# Tuning a helical minibinder against HscB

The target was the co-chaperone HscB from Buchnera aphidicola subsp. Acyrthosiphon pisum.

Target sequence: MNYFTLFDLPRKFNIDKKLLSQNFYKLQLKFHPDLFINDSESKKKIILEKSIQINKGYKTLKNFLNRAIYFLCLNGYEVKKETLLLKNNDFLIRYFSLYEQLDNLKENNFNKKELNNLEQIIQKKIIYCKKKIELEFEKTRYKKVIKIISELLFFEKIKDVLKKEYNIYLSQIN

Starting binder, 71 residues: GLSPEQIVMRAILTMSDAQLERVFKAQKRRLKEAEASGSLSPSTKKASKEERIETFLEALVEVMAEEEEES

The site on HscB was mostly helical. It ran from a loop bearing Leu85, across a hydrophobic surface formed by Leu92, Tyr95, Phe96, Tyr99 and Phe154, to charged residues including Asp103, Lys106, Lys157 and Glu165. The binder's first helix lay against target Leu85 and Phe154, its second crossed target Tyr99 and the charged region, and its third reached target Leu92 and Phe96.

All structures and outcomes here were computed by predicting each complex and assessing its interface, and none was measured. Each design was made from the best design so far and compared with it, and every edit was to the binder.

## 1. p.Arg10Lys, p.Gln27Ile and p.Arg52Leu

In the starting binder, Arg10 lay against target Leu85, and Gln27 grazed target Phe96. Binder Arg52 rested on that same ring and formed a salt bridge with target Glu100.

Together, the three edits were predicted to be very harmful. The binder could no longer be placed on the target with confidence, so there were no new contacts to interpret, and no single edit could be blamed. The starting design was kept.

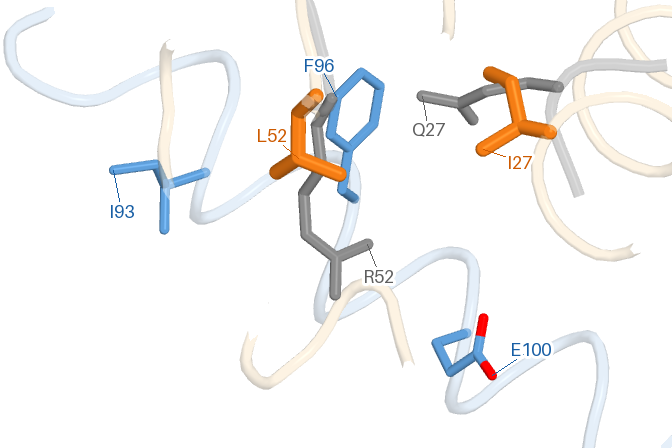
Binder edits p.Arg52Leu and p.Gln27Ile, with old side chains in gray, new ones in orange, and target Ile93, Phe96 and Glu100 in blue. These views use one predicted model apiece and draw its polar contacts as dashes; the description keeps to bonds found in a majority of the models.

## 2. p.Met9Gln, p.Glu21Met and p.Ala59Gly

Met9, in the binder's first helix, touched target Leu85, Leu86, Phe91, Leu92 and Phe154. Glu21, in the second, paired with target Lys106 but also sat near the like charge of target Glu165. Ala59, in the third, had no lasting contact with HscB.

This combination was predicted to be helpful and became the best design so far. Binder Gln9 retained much of the old packing and added hydrogen bonds to target Asn89 and the Leu86 backbone. Binder Met21 spread across target Tyr99, Leu102, Asp103, Val161 and Glu165. Exchanging charge repulsion for broad packing may have outweighed the lost salt bridge, although the edits were not tested separately.

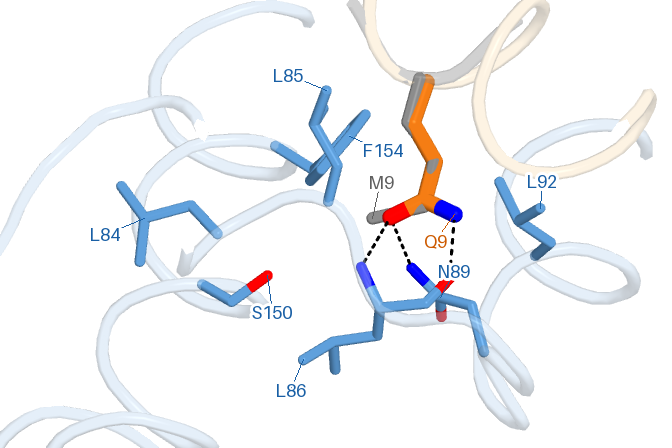
The edit p.Met9Gln among target Leu85, Leu86, Asn89, Leu92 and Phe154.

## 3. p.Glu5Ser

Near the start of the binder's first helix, Glu5 contacted target Asn88, Asn89 and Leu92 and formed a hydrogen bond with the Asn89 backbone.

Shortening it to serine was predicted to be strongly harmful, and the design was set aside. Ser5 made only a hydrogen bond to target Asn89, and the binder shifted: its Leu2 left target Leu85, while its Arg10 reached the backbone of target Lys81 and Glu82. In this sequence, the harm may have come from that shift more than from serine itself.

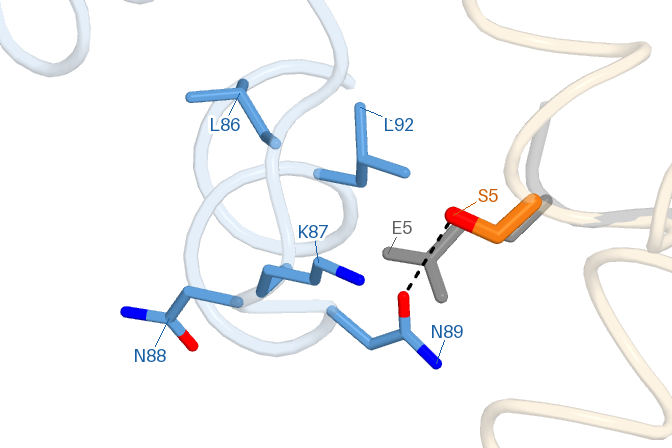
The edit p.Glu5Ser beside target Asn88, Asn89 and Leu92.

## 4. p.Ala18Asp

Ala18, in the binder's second helix, made no consistent contact with the target.

Aspartate here was predicted to be harmful, so alanine stayed. Asp18 found no steady partner either, while farther away binder Gln9 lost its contacts with target Asn89. A second negative charge beside binder Asp17 may have been unfavorable, but the local contacts gave no explanation.

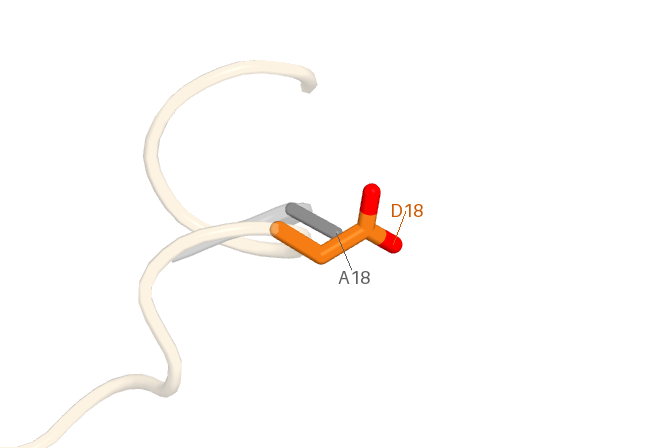
The edit p.Ala18Asp, with no target residue near enough to be drawn.

## 5. p.Gln27Arg and p.Arg52Gln

Binder Gln27 only brushed target Phe96, whereas binder Arg52 leaned on that ring and paired with target Glu100.

Swapping the two residues was predicted to be harmless but brought no gain, and it was not adopted. Arg27 took over both the ring contact and the salt bridge, and Gln52 settled against target Ile93. The second helix could apparently supply what the third had provided.

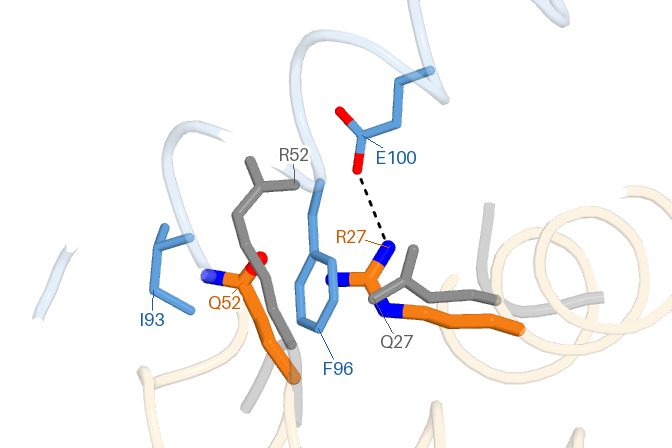
The edits p.Arg52Gln and p.Gln27Arg near target Ile93, Phe96 and Glu100.

## 6. p.Leu20Val

Leu20, in the binder's second helix, sat against target Tyr99.

The smaller valine was predicted to be neutral, leaving the best design so far unchanged. Val20 still reached the tyrosine, which suggested that either aliphatic side chain could serve. Elsewhere, binder Lys49 gained a salt bridge to target Asp90, while binder Glu5 and Gln9 lost hydrogen bonds to target Asn89.

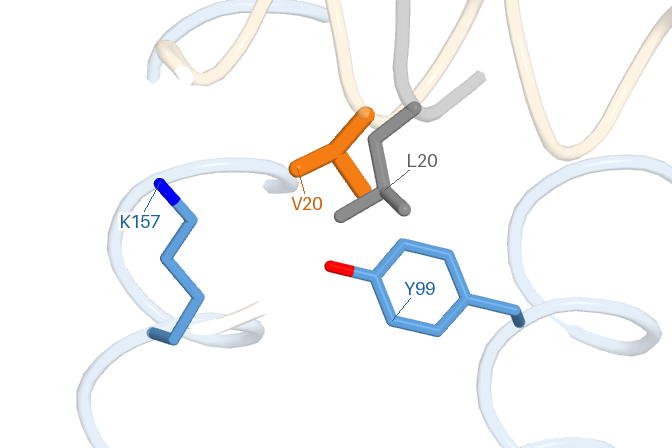
The edit p.Leu20Val with target Tyr99 and Lys157.

## 7. p.Glu5Ser and p.Leu20Val

Two earlier edits now came together. They replaced binder Glu5, which lay along target Asn88, Asn89 and Leu92, and binder Leu20, which touched target Tyr99.

The pair was predicted to be helpful, and both edits were carried forward. Ser5 formed a hydrogen bond with target Asn89 and Val20 stayed on target Tyr99, without the shift seen for serine alone. The contacts did not explain why a very harmful edit and a neutral one should help in combination. Valine may have let the binder seat in a way that suited serine; in any case, the single edits were a poor guide to the pair.

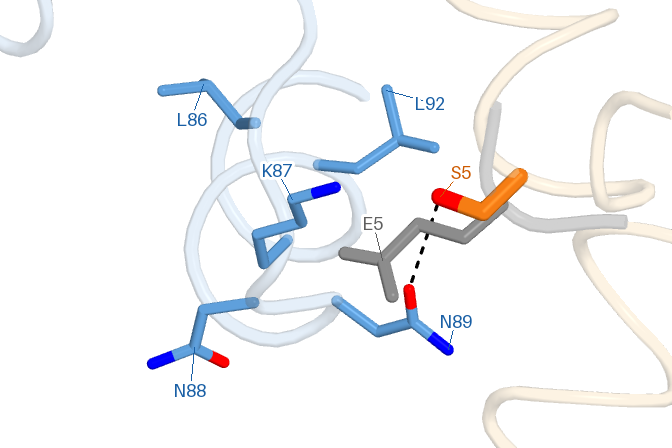
The edit p.Glu5Ser near target Lys87, Asn88, Asn89 and Leu92.

## 8. p.Ala18Asp

In the new best design so far, binder Ala18 just reached target Lys164.

Once again the edit was predicted to be harmful, and it was dropped. Asp18 made no salt bridge to the lysine and instead skimmed target Glu165, while binder Asp17 came close to target Asp160. Binder Lys28 and Lys49 each lost a salt bridge as well. Both tests were consistent with too much negative charge at this end of the second helix.

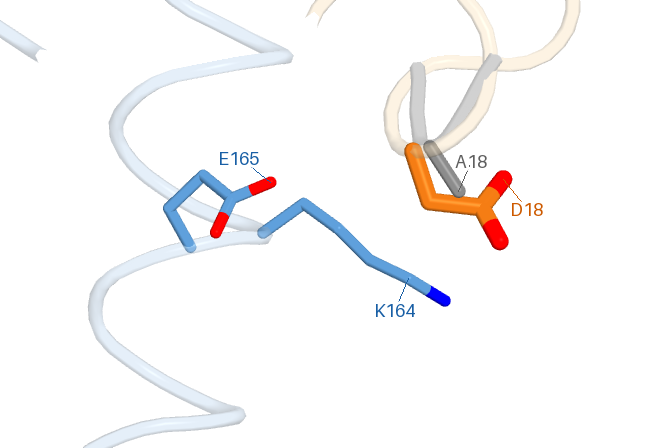
The edit p.Ala18Asp beside target Lys164 and Glu165.

## 9. p.Arg52Met

From the binder's third helix, Arg52 now lay across target Ile93 and Phe96 and still paired with target Glu100.

Methionine was predicted to be slightly helpful and joined the best design so far. Met52 kept both hydrophobic contacts without the salt bridge, and binder Lys28 gained a hydrogen bond to target Asn104. Packing therefore seemed to matter more here than charge. Surface salt bridges often contribute little, because water already solvates both partners well.

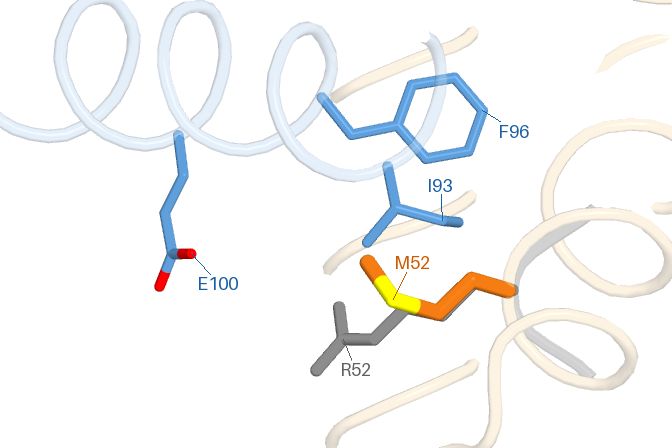
The edit p.Arg52Met with target Ile93, Phe96 and Glu100.

## 10. p.Leu13Met and p.Met21Asn

Leu13, in the binder's first helix, touched target Leu153 and Phe154. Binder Met21 covered target Tyr99, Leu102, Asp103, Val161 and Glu165.

The two edits were predicted to be harmful together, and neither was kept. Met13 preserved the leucine's contacts and added target Lys157. Asn21 formed hydrogen bonds with target Tyr99 and Lys106 but gave up the methionine's broad packing. That loss was the likelier cause, though a cost at position 13 could not be excluded.

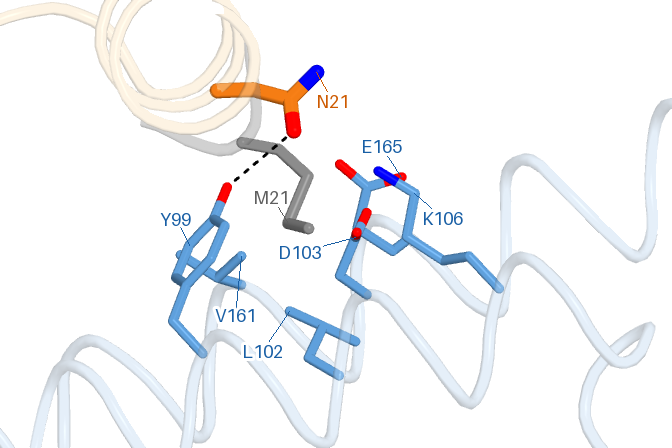
The edit p.Met21Asn among target Tyr99, Leu102, Lys106 and Val161.

## 11. p.Met15Leu, p.Met21Arg and p.Gln27Phe

Met15, in the loop after the binder's first helix, made a hydrogen bond to target Lys157 through its backbone. Binder Met21 occupied the patch around target Tyr99, Leu102 and Val161, and binder Gln27 made glancing contact with target Phe96.

The prediction for this set was harmful, so the best design so far stood. Phe27 met the target Phe96 ring, but Leu15 lost the backbone hydrogen bond. Arg21 traded packing for a salt bridge with target Glu165, close to the like charge of target Lys106. This mirrored the original glutamate and suggested that either charge at position 21 met a repelling neighbor, although this design did not isolate the effect.

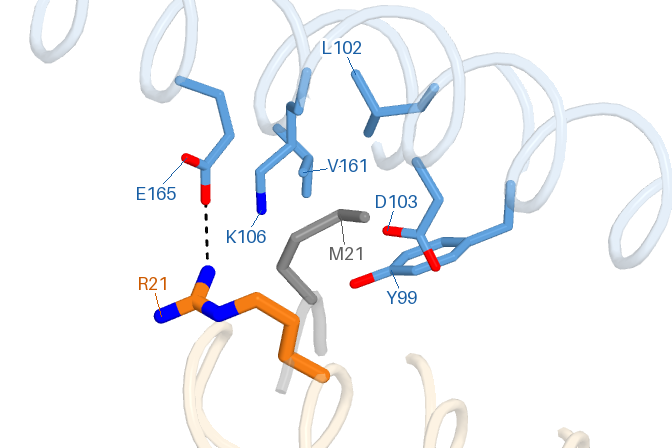
The edit p.Met21Arg with target Tyr99, Lys106, Val161 and Glu165.

## 12. p.Gln27Arg and p.Met52Gln

Binder Gln27 had only a faint contact with target Phe96, while binder Met52 rested on target Ile93 and Phe96.

These edits were predicted to be harmless, with no advantage, and were not retained. Arg27 lay against target Phe96, this time without a salt bridge, and Gln52 kept both of the methionine's contacts. Glutamine's similar length probably let it cover much the same surface.

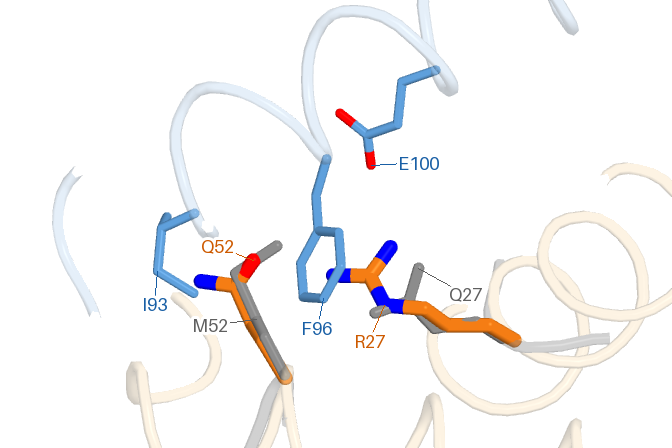
The edits p.Met52Gln and p.Gln27Arg beside target Ile93, Phe96 and Glu100.

## 13. p.Met15Leu and p.Gln27Tyr

The backbone of binder Met15 was bonded to target Lys157, and binder Gln27 scarcely reached target Phe96.

The predicted effect was neutral, and the design was not taken further. Leu15 kept the hydrogen bond. Tyr27 gained contact with target Phe96 as binder Phe24 lost it, so one aromatic contact may simply have replaced another.

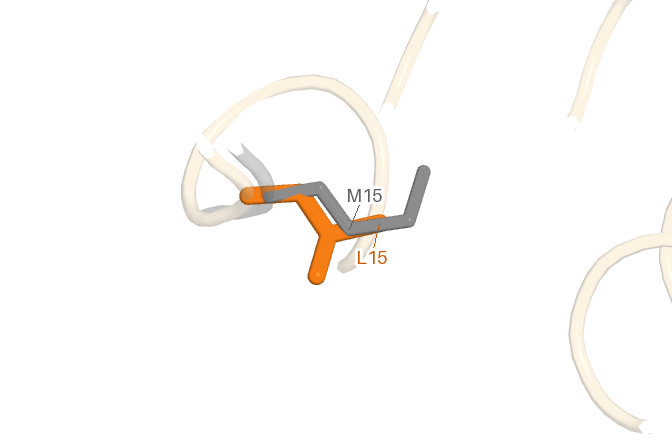
The edit p.Met15Leu, with no target residue within drawing range.

## 14. p.Met15Leu

The loop edit was next made alone, at the residue whose backbone held target Lys157.

Leucine was predicted to be harmless but no improvement, so methionine remained. The hydrogen bond survived, as was reasonable for a backbone contact when one hydrophobic side chain replaced another. This made it unlikely that leucine alone had caused the harm in design 11.

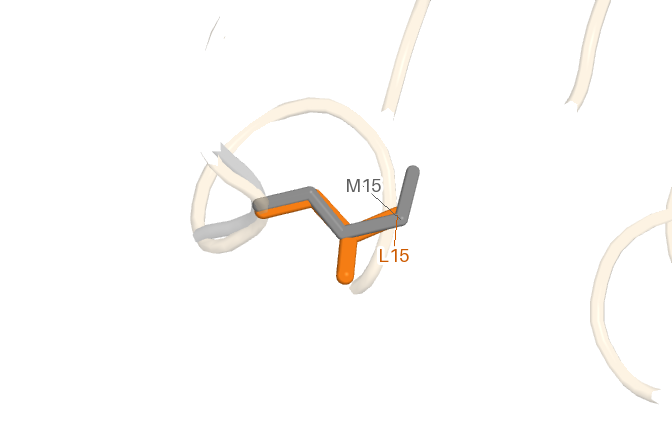
The edit p.Met15Leu, with no target residue close enough to appear.

## 15. p.Lys49Ser

Lys49, in the binder's third helix, formed a salt bridge with target Asp90 and touched target Ile93.

The change was predicted to make little difference, and lysine was kept. Ser49 lost the salt bridge but still contacted the isoleucine. As at position 52, a charge pair from the third helix appeared dispensable.

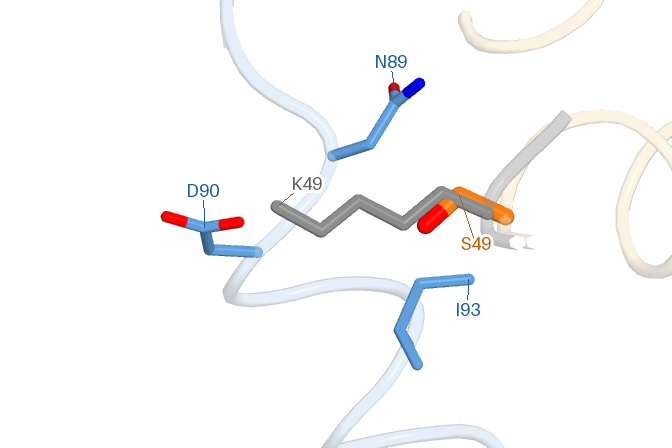
The edit p.Lys49Ser near target Asn89, Asp90 and Ile93.

## 16. p.Met15Asp

Binder Met15 still met the target only through its backbone hydrogen bond to Lys157.

Aspartate was predicted to be highly harmful and was rejected. The hydrogen bond persisted, yet binder Val8, Leu13 and Asp17 lost their packing against target Leu92, Leu153 and Asp160, respectively. Since leucine had been tolerated, a hydrophobic side chain here may have supported the binder's own fold and held the neighboring helices in position.

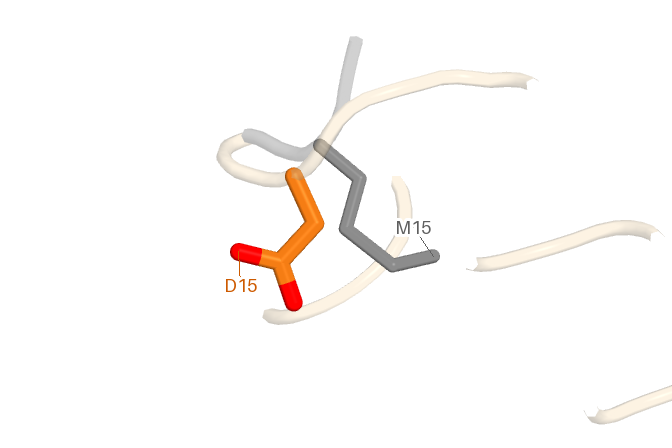
The edit p.Met15Asp, with no target residue near enough to be shown.

## The resulting binder

Design 9 was the best overall and was predicted to be far better than the start. It carried p.Glu5Ser, p.Met9Gln, p.Leu20Val, p.Glu21Met, p.Arg52Met and p.Ala59Gly, and its interface was modelled with confidence.

Final sequence: GLSPSQIVQRAILTMSDAQVMRVFKAQKRRLKEAEASGSLSPSTKKASKEEMIETFLEGLVEVMAEEEEES

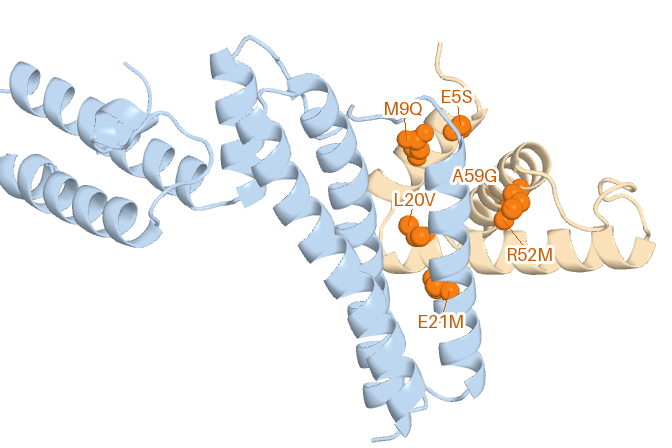
The whole final complex, with the target in pale blue, the binder in pale orange, and side chains that differ from the start as orange spheres.

## What HscB asked of a binder

The predictions favored hydrophobic coverage of the site's center. Binder Val8, Ile12 and Leu13 covered target Leu92, Tyr95, Phe96, Leu153 and Phe154, while binder Val20 and Phe24 met target Tyr99. From the third helix, binder Met52, Ile53 and Phe56 lay over target Leu92, Ile93 and Phe96. Position 52 did not need a charge, and at position 21 the favored designs had a long, uncharged side chain that could pack between oppositely charged target residues.

Polar contacts bordered this core. Binder Gln9 bonded to the backbone of target Leu86, and binder Ser5, favored only alongside Val20, bonded to target Asn89. Binder Asp17 paired with target Lys157, and binder Lys25 and Lys28 with target Asp103, though these three positions were never edited. Positions 27 and 49 appeared more tolerant.

The predictions argued against aspartate at binder positions 15 and 18, even though neither side chain made much contact with the target. Less directly, because other edits came with them, they also disfavored charged or short polar residues at position 21.